Interviewer: The target is a peptidoglycan-binding domain-containing protein from Streptomycetaceae: MPRTLARRTALVTAATALAATVMGGTANASTSASYIGDGYRNNTHGVWCVQEIINNWYEGWGPGSPRIDEDGIWGPQTKRALQQFQEAFSVKPDGVVGPQTGYALLTNDAYDPYQGRNGYCYSYIPTPAGY

The starting nanobody is: QVQLVETGGGLVQPGGSLRLSCTASGFTFRSYGMHWVRQAPGKGLEWLSSIGPMRSLISYADSVKGRFTISRDNAKNTLYLQMNSLQPDDTAVYFCARLKGRYDFNAKSYWGQGTQVTVSS

Modelled complex:
């Protein structure tokens, strides 16, 4: 691994100004987003994204559908909801948002403005290479 | 692209039964809640029933509860509505839908072309 992280920080600063308009291979690529779940740092924005996207999915179930808090706090309620989502989307239901779960979270509803490469959550949810 | 195709409508006498089918393509059917909605002549849309992605959380409008049964076969990407004890006021075009919430039937929902059900002597 290169020991020139300070140069990459400077390049990221300049690229941040340039990359604000660039495709998903830039500084905001979801392929570099941290995993979410028990034992991870659980960025508040990433957890909120998990919660909002799952609640959006729940709303499509019909009357009496579940709802979880969208408070950006990882806890047992959010973990159980994520595991339910993972099972429904045929992803390992381990309660961890890695690239496979992240892909499902970001692509399940074209009408959710937080999903997709142009949505708010793109920067906070990990996805596979090539997404 | 999402496609939903309803079949099984037709003419039936009062008290009769009919089973509607909806074949889905263009999305992972098993992952989403599905709904039946109808529109009677000159009326707005009426939500009838919903079923969750794992066949969980089945619900019905009061107007059809006890007479209609929603089900799904995730292996065949098909949604069903069994309709019993049909009456003339059940006459409508019946749509299957993948909705964002049961009360949001606007452009954020995917609809089929509908199938006509006519209950008449």
């Amino acid at each position: 691994m290169p020991r020139t992280l300070a140069r990459r920080t400077a390049l990221v600063t300049a690229a941040t100004a340039l990359a604000a308009t660039v495709m998903g291979g830039t500084a905001n690529a979801s392929t570099s987003a941290s995993y979410i779940g028990d034992g991870y740092r659980n960025n508040t924005h990433g957890v909120w994204c998990v919660q909002e996207i799952i609640n959006n999915w729940y709303e499509g179930w019909g009357p009496g559908s579940p709802r979880i808090d969208e408070d950006g706090i990882w806890g047992p309620q959010t973990k159980r909801a994520l595991q339910q989502f993972q099972e429904a989307f045929s992803v390992k239901p381990d309660g961890v948002v890695g690239p496979q779960t992240g892909y499902a979270l970001l692509t399940n509803d074209a009408y959710d403005p937080y999903q997709g490469r142009n949505g708010y959550c793109y920067s906070y949810i990990p996805t596979p290479a090539g997404y | 692209q999402v496609q939903l195709v309803e079949t099984g409508g037709g003419l039936v006498q009062p008290g009769g039964s009919l089973r509607l089918s909806c074949t889905a393509s263009g999305f992972t059917f098993r992952s989403y809640g599905m709904h039946w909605v109808r529109q009677a002549p000159g009326k707005g849309l009426e939500w009838l029933s919903s079923i969750g992605p794992m066949r969980s959380l089945i619900s019905y409008a009061d107007s059809v509860k006890g007479r209609f049964t929603i089900s799904r076969d995730n292996a065949k990407n098909t949604l069903y509505l069994q309709m019993n004890s049909l009456q003339p006021d059940d006459t409508a075009v019946y749509f299957c839908a993948r909705l964002k919430g049961r009360y949001d039937f606007n452009a954020k929902s995917y609809w089929g072309q509908g199938t006509q059900v006519t209950v008449s002597s």

Designer: All the structures and binding outcomes we discuss are computed, not measured.

Interviewer: Numbering sequentially along each chain, what does tyrosine in place of the binder's Leu57 do?

Designer: Predicted binding is stronger, and this candidate becomes the parent. Leucine, in CDR2, rests against the target's Gly64 and Ser65. Tyrosine keeps both, reaches Trp61 and hydrogen-bonds to the Gly64 backbone. Fuller engagement of that stretch may explain the gain.

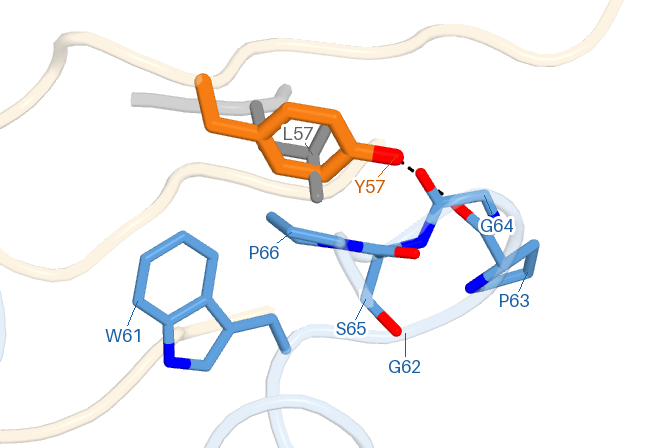
Tyrosine (orange) in place of Leu57 (gray), with target residues Trp61 through Pro66 in blue. In every panel, a dashed line is a polar contact in that particular model; the text goes by what most predictions agree on, which may be fewer bonds.

Interviewer: What about aspartate in place of Arg30, in CDR1?

Designer: That is expected to hurt badly. Arginine hydrogen-bonds to the target's Ser90 and the backbones of Glu87 and Ala88, whereas aspartate only grazes Ala88. It is shorter and cannot donate to backbone carbonyls, which probably accounts for the loss.

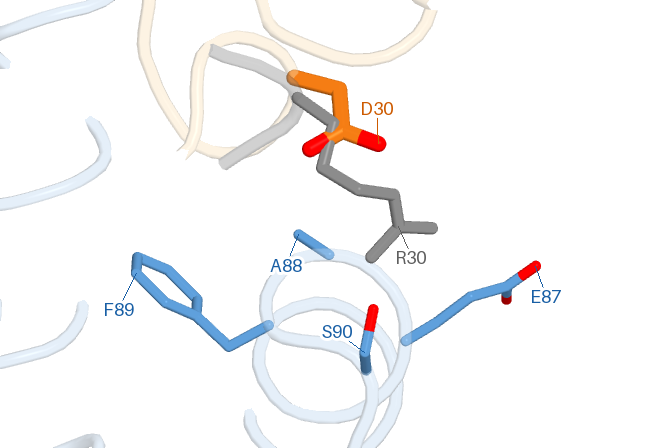
Aspartate in place of Arg30, with target residues Glu87 through Ser90.

Interviewer: And methionine in place of Pro53, in CDR2?

Designer: The candidate is far less likely to bind, by the model. Proline nestles against the target's Trp57 and Trp61. Methionine yields no reliable bound arrangement, so I can only infer that this spot suits the compact ring.

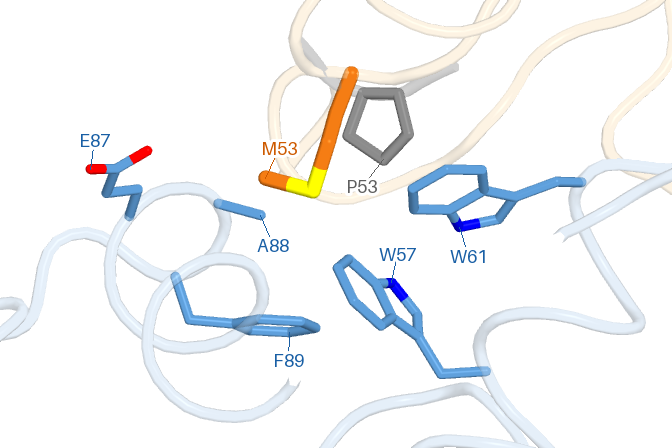
Methionine in place of Pro53, overlaid on the parent's pose near target Trp57, Trp61 and Ala88.

Interviewer: In CDR3, how does glycine in place of Tyr103 fare?

Designer: Predicted binding is about the same, and the parent stays. Tyrosine hydrogen-bonds to the target's Glu52 and lies against Asn56 and Asp112 through Tyr114. Glycine makes no lasting contact, and the contacts don't explain why that costs so little.

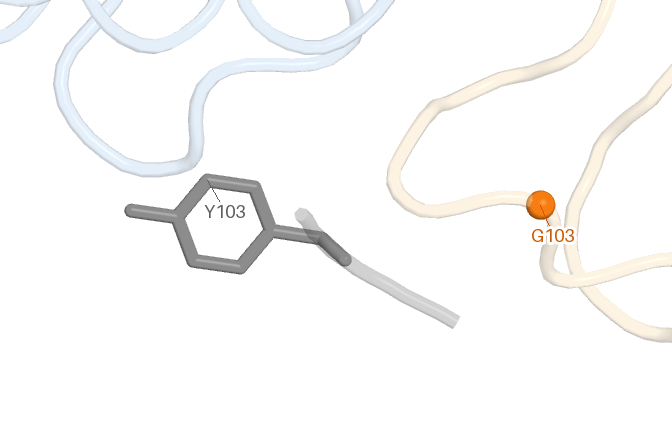
Glycine in place of Tyr103, with the parent overlaid on the candidate's pose.

Interviewer: What happens with threonine in place of Gly33, in CDR1?

Designer: Predicted binding is much weaker. Glycine just brushes the target's Gly60 and Trp61, and with threonine the complex becomes uncertain. There may be no room for a branched side chain.

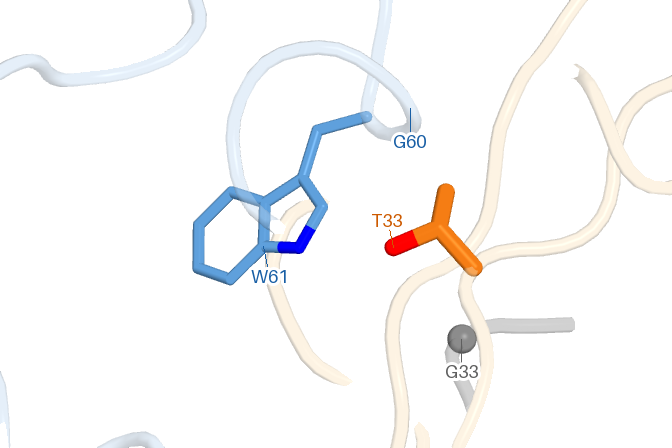
Threonine in place of Gly33, with target Gly60 and Trp61.

Interviewer: And valine in place of Ser50, in CDR2?

Designer: It is expected to hurt considerably. Serine skims the target's Trp61, Gly62 and Pro63, while valine presses against Trp61. Hydrophobic contact often helps, but this position seems to prefer a small, neutral, polar group.

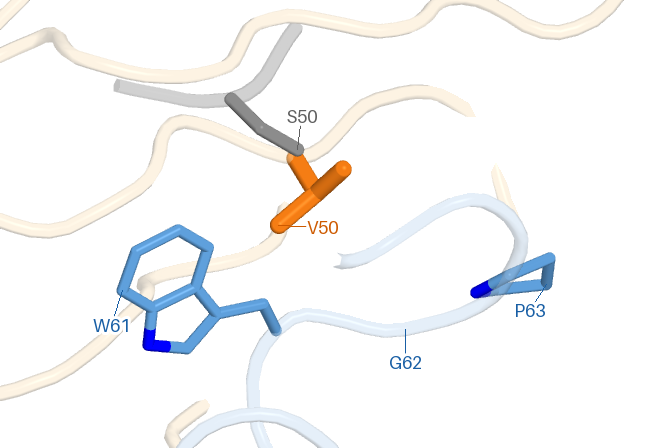
Valine in place of Ser50, with target Trp61, Gly62 and Pro63.

Interviewer: How about tryptophan in place of the binder's Tyr103?

Designer: Modelled binding hardly changes, so tyrosine stays. The larger ring trades tyrosine's contacts, including the bond to the target's Glu52, for contact with Gly62 and Pro63. Given the glycine result, neither set appears to matter much.

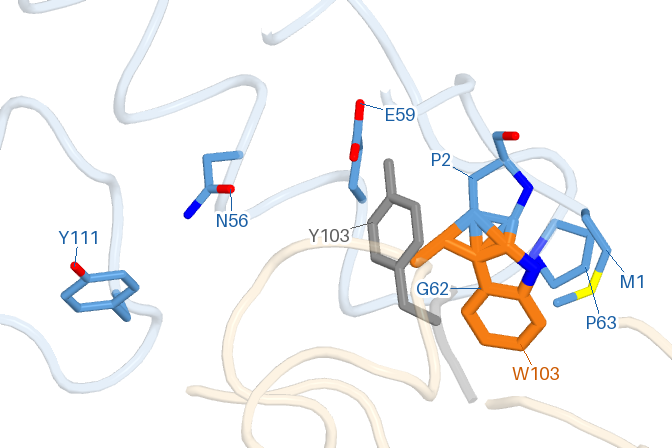
Tryptophan in place of Tyr103, with target residues including Asn56, Gly62 and Pro63.

Interviewer: What does leucine in place of Met54 do in CDR2?

Designer: This substitution is expected to help, and it is carried forward. Methionine touches the target's Ala88, while leucine covers both Glu87 and Ala88. Its less flexible side chain may fit that helix better. Elsewhere, the binder's Tyr32, Arg102 and Tyr103 gain contacts with the target's Ala110, Asn55 and Tyr111, respectively.

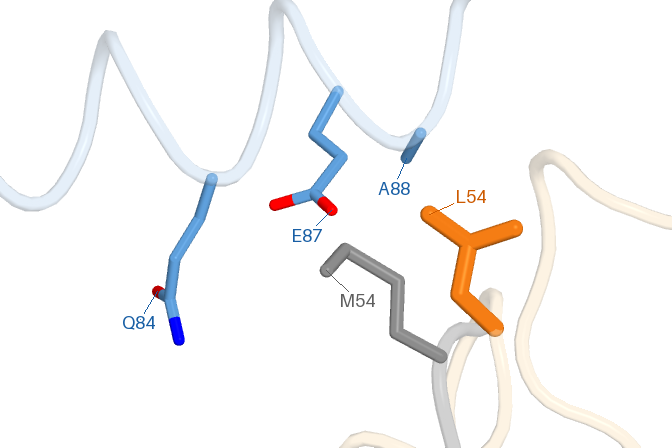
Leucine in place of Met54, with target Gln84, Glu87 and Ala88.

Interviewer: And serine in place of Gly52, in the same loop?

Designer: By the model, this candidate is more likely to bind, and it becomes the parent. Glycine has no consistent partner, but serine reaches the target's Trp61, plausibly filling a small gap beside the ring.

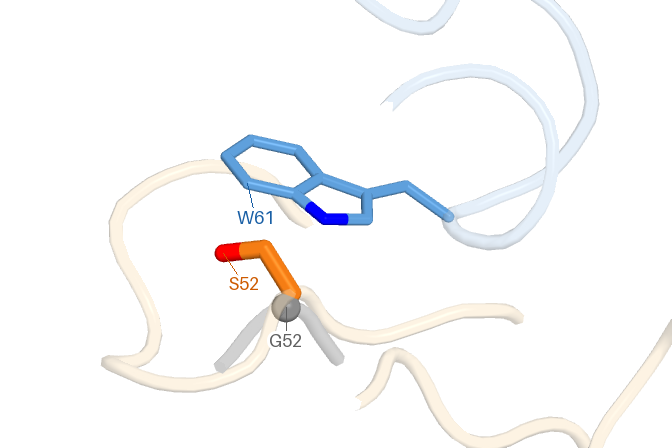
Serine in place of Gly52, with target Trp61.

Interviewer: What about lysine in place of that Ser52?

Designer: Predicted binding is far weaker. Serine's contact with the target's Trp61 gives way to a complex that cannot be placed with confidence. Presumably a space that suits serine cannot hold a long, charged chain.

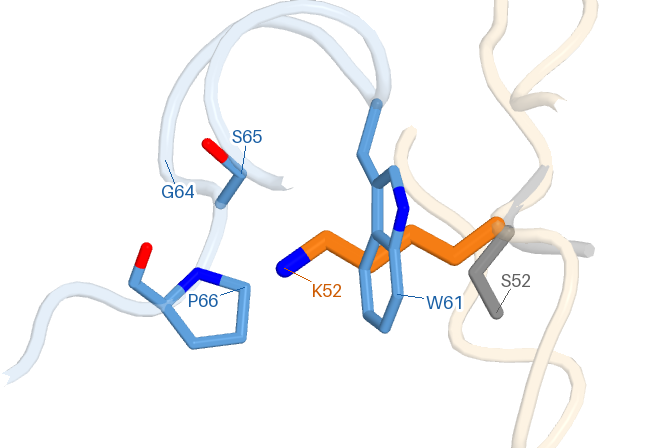
Lysine in place of Ser52, overlaid on the parent's pose near target Trp61 and Gly64 through Pro66.

Interviewer: How does aspartate in place of the binder's Ser50 fare?

Designer: The model makes binding much less likely. Like serine, aspartate only skims the target's Trp61 through Pro63. However, the binder's Tyr57 loses its backbone hydrogen bonds to the target's Pro63 and Gly64 and picks up contact with Pro66. The charge may disturb how this loop sits against CDR2.

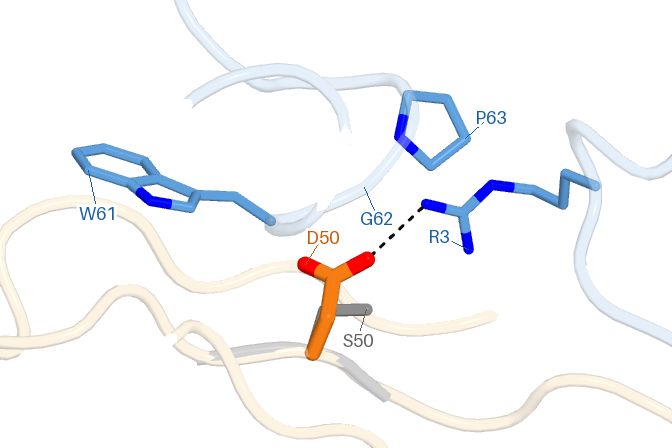
Aspartate in place of Ser50, with the parent overlaid on the candidate's pose near target Trp61 through Pro63.

Interviewer: And phenylalanine in place of Ser31, in CDR1?

Designer: That is expected to hurt a great deal. The backbone bond to the target's Trp57 survives, and the ring lies against Ala88 and Phe89, but serine's hydrogen bond to the Ala88 backbone disappears. The binder's Tyr32 also loses contact with Trp57 and Phe89, which suggests crowding.

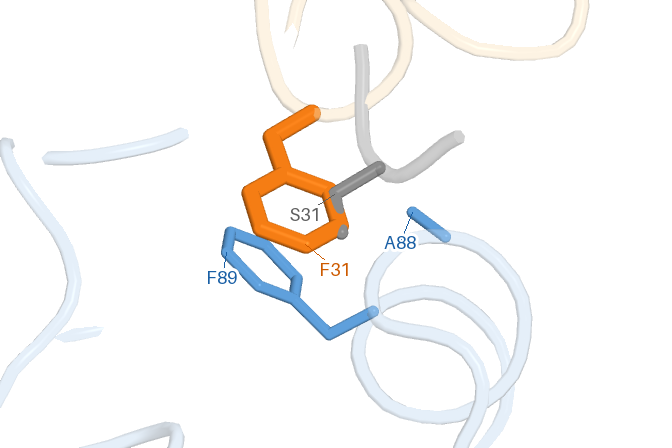
Phenylalanine in place of Ser31, with target Ala88 and Phe89.

Interviewer: What comes of threonine in place of the binder's Tyr103?

Designer: Predicted binding is essentially level, and the parent is kept. Threonine holds none of tyrosine's contacts, while the binder's Lys108 and Tyr110 engage the target's Tyr111. They might compensate, though glycine is tolerated without such gains.

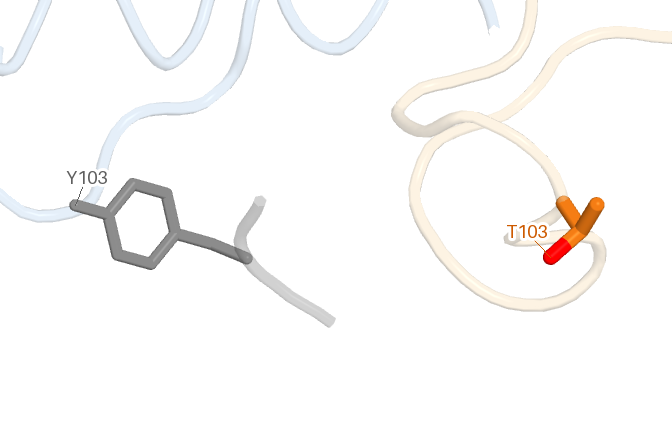
Threonine in place of Tyr103, with the parent overlaid on the candidate's pose.

Interviewer: And threonine in place of Tyr57, in CDR2?

Designer: It is expected neither to help nor to hurt, so tyrosine remains. In this parent, tyrosine hydrogen-bonds to the target's backbone at Pro63, Gly64 and Ser65. Threonine loses those bonds but still touches Trp61 and Gly64, and the binder's Ser59 now bonds to the Pro63 backbone. Reaching Trp61 and holding the loop may matter more than having a ring.

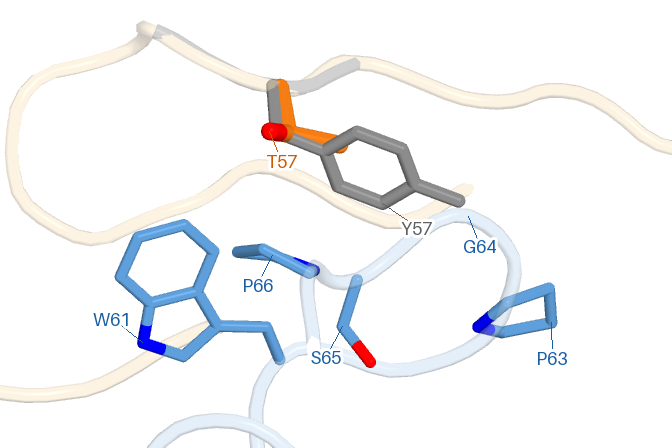
Threonine in place of Tyr57, with target Trp61 and Pro63 through Pro66.

Interviewer: What about threonine in place of the binder's Pro53?

Designer: Predicted binding is much weaker. Proline's fit against the target's Trp57 and Trp61 is replaced by no dependable arrangement. Since methionine fares similarly, proline's shape or backbone constraint probably matters beyond size alone.

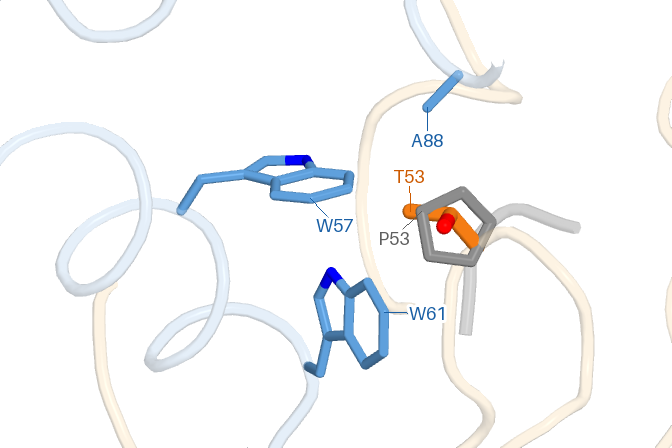
Threonine in place of Pro53, with target Trp57, Trp61 and Ala88.

Interviewer: And asparagine in place of Gly101, in CDR3?

Designer: This candidate is about as likely to bind, by the model, and is not carried forward. Glycine lightly touches the target's Asn56, Glu59 and Gly60. Asparagine hydrogen-bonds to the Asn56 and Trp57 backbones and meets Ala110, but the binder's Tyr32 loses contact with Trp57, possibly cancelling the gain.

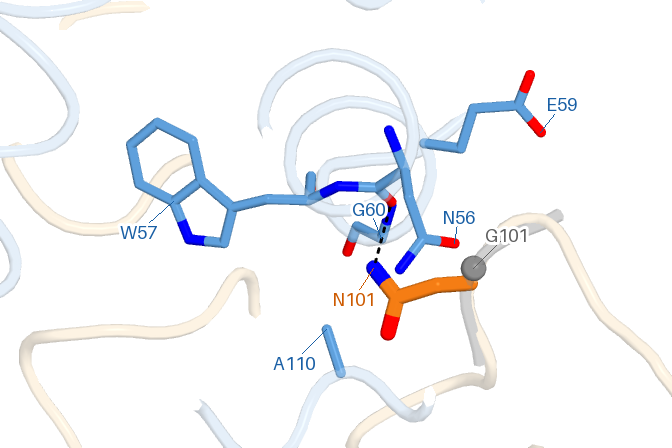
Asparagine in place of Gly101, with target residues including Asn56, Trp57 and Ala110.

Interviewer: Which candidate ranks highest overall?

Designer: The one combining serine in place of Gly52, leucine in place of Met54 and tyrosine in place of Leu57. Its predicted binding is far stronger than the starting nanobody's, and its interface is modelled with confidence.

Its sequence is: QVQLVETGGGLVQPGGSLRLSCTASGFTFRSYGMHWVRQAPGKGLEWLSSISPLRSYISYADSVKGRFTISRDNAKNTLYLQMNSLQPDDTAVYFCARLKGRYDFNAKSYWGQGTQVTVSS

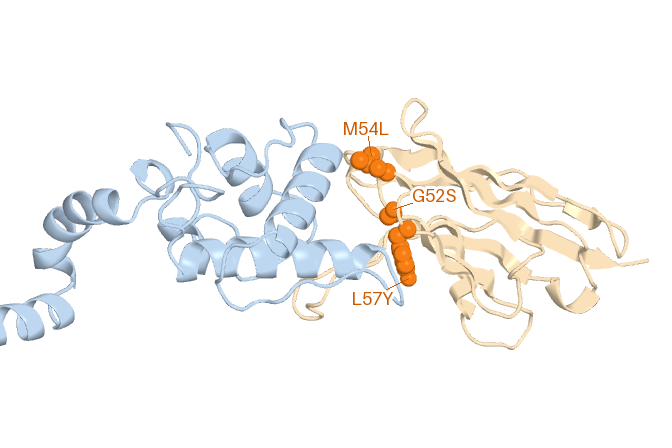
The final complex, with the target pale blue, the binder pale orange and the substituted side chains as orange spheres.

Interviewer: What does this target want from a binder?

Designer: The predictions favor a close fit around the target's Trp57 and Trp61, using the binder's Pro53, Gly33 and small serines at 50 and 52. They favor leucine at 54 against the target's Glu87 and Ala88, and tyrosine or threonine at 57 beside its Gly64 loop. In CDR1, they favor the hydrogen-bond donors Arg30 and Ser31 facing the target's Ala88 to Ser90 stretch.

The binder's CDR3 positions 101 and 103 tolerate the substitutions tried. What the predictions argue against is aspartate at 30 or 50, added bulk at 31, 33 or 50, a long charged chain at 52, and replacing Pro53.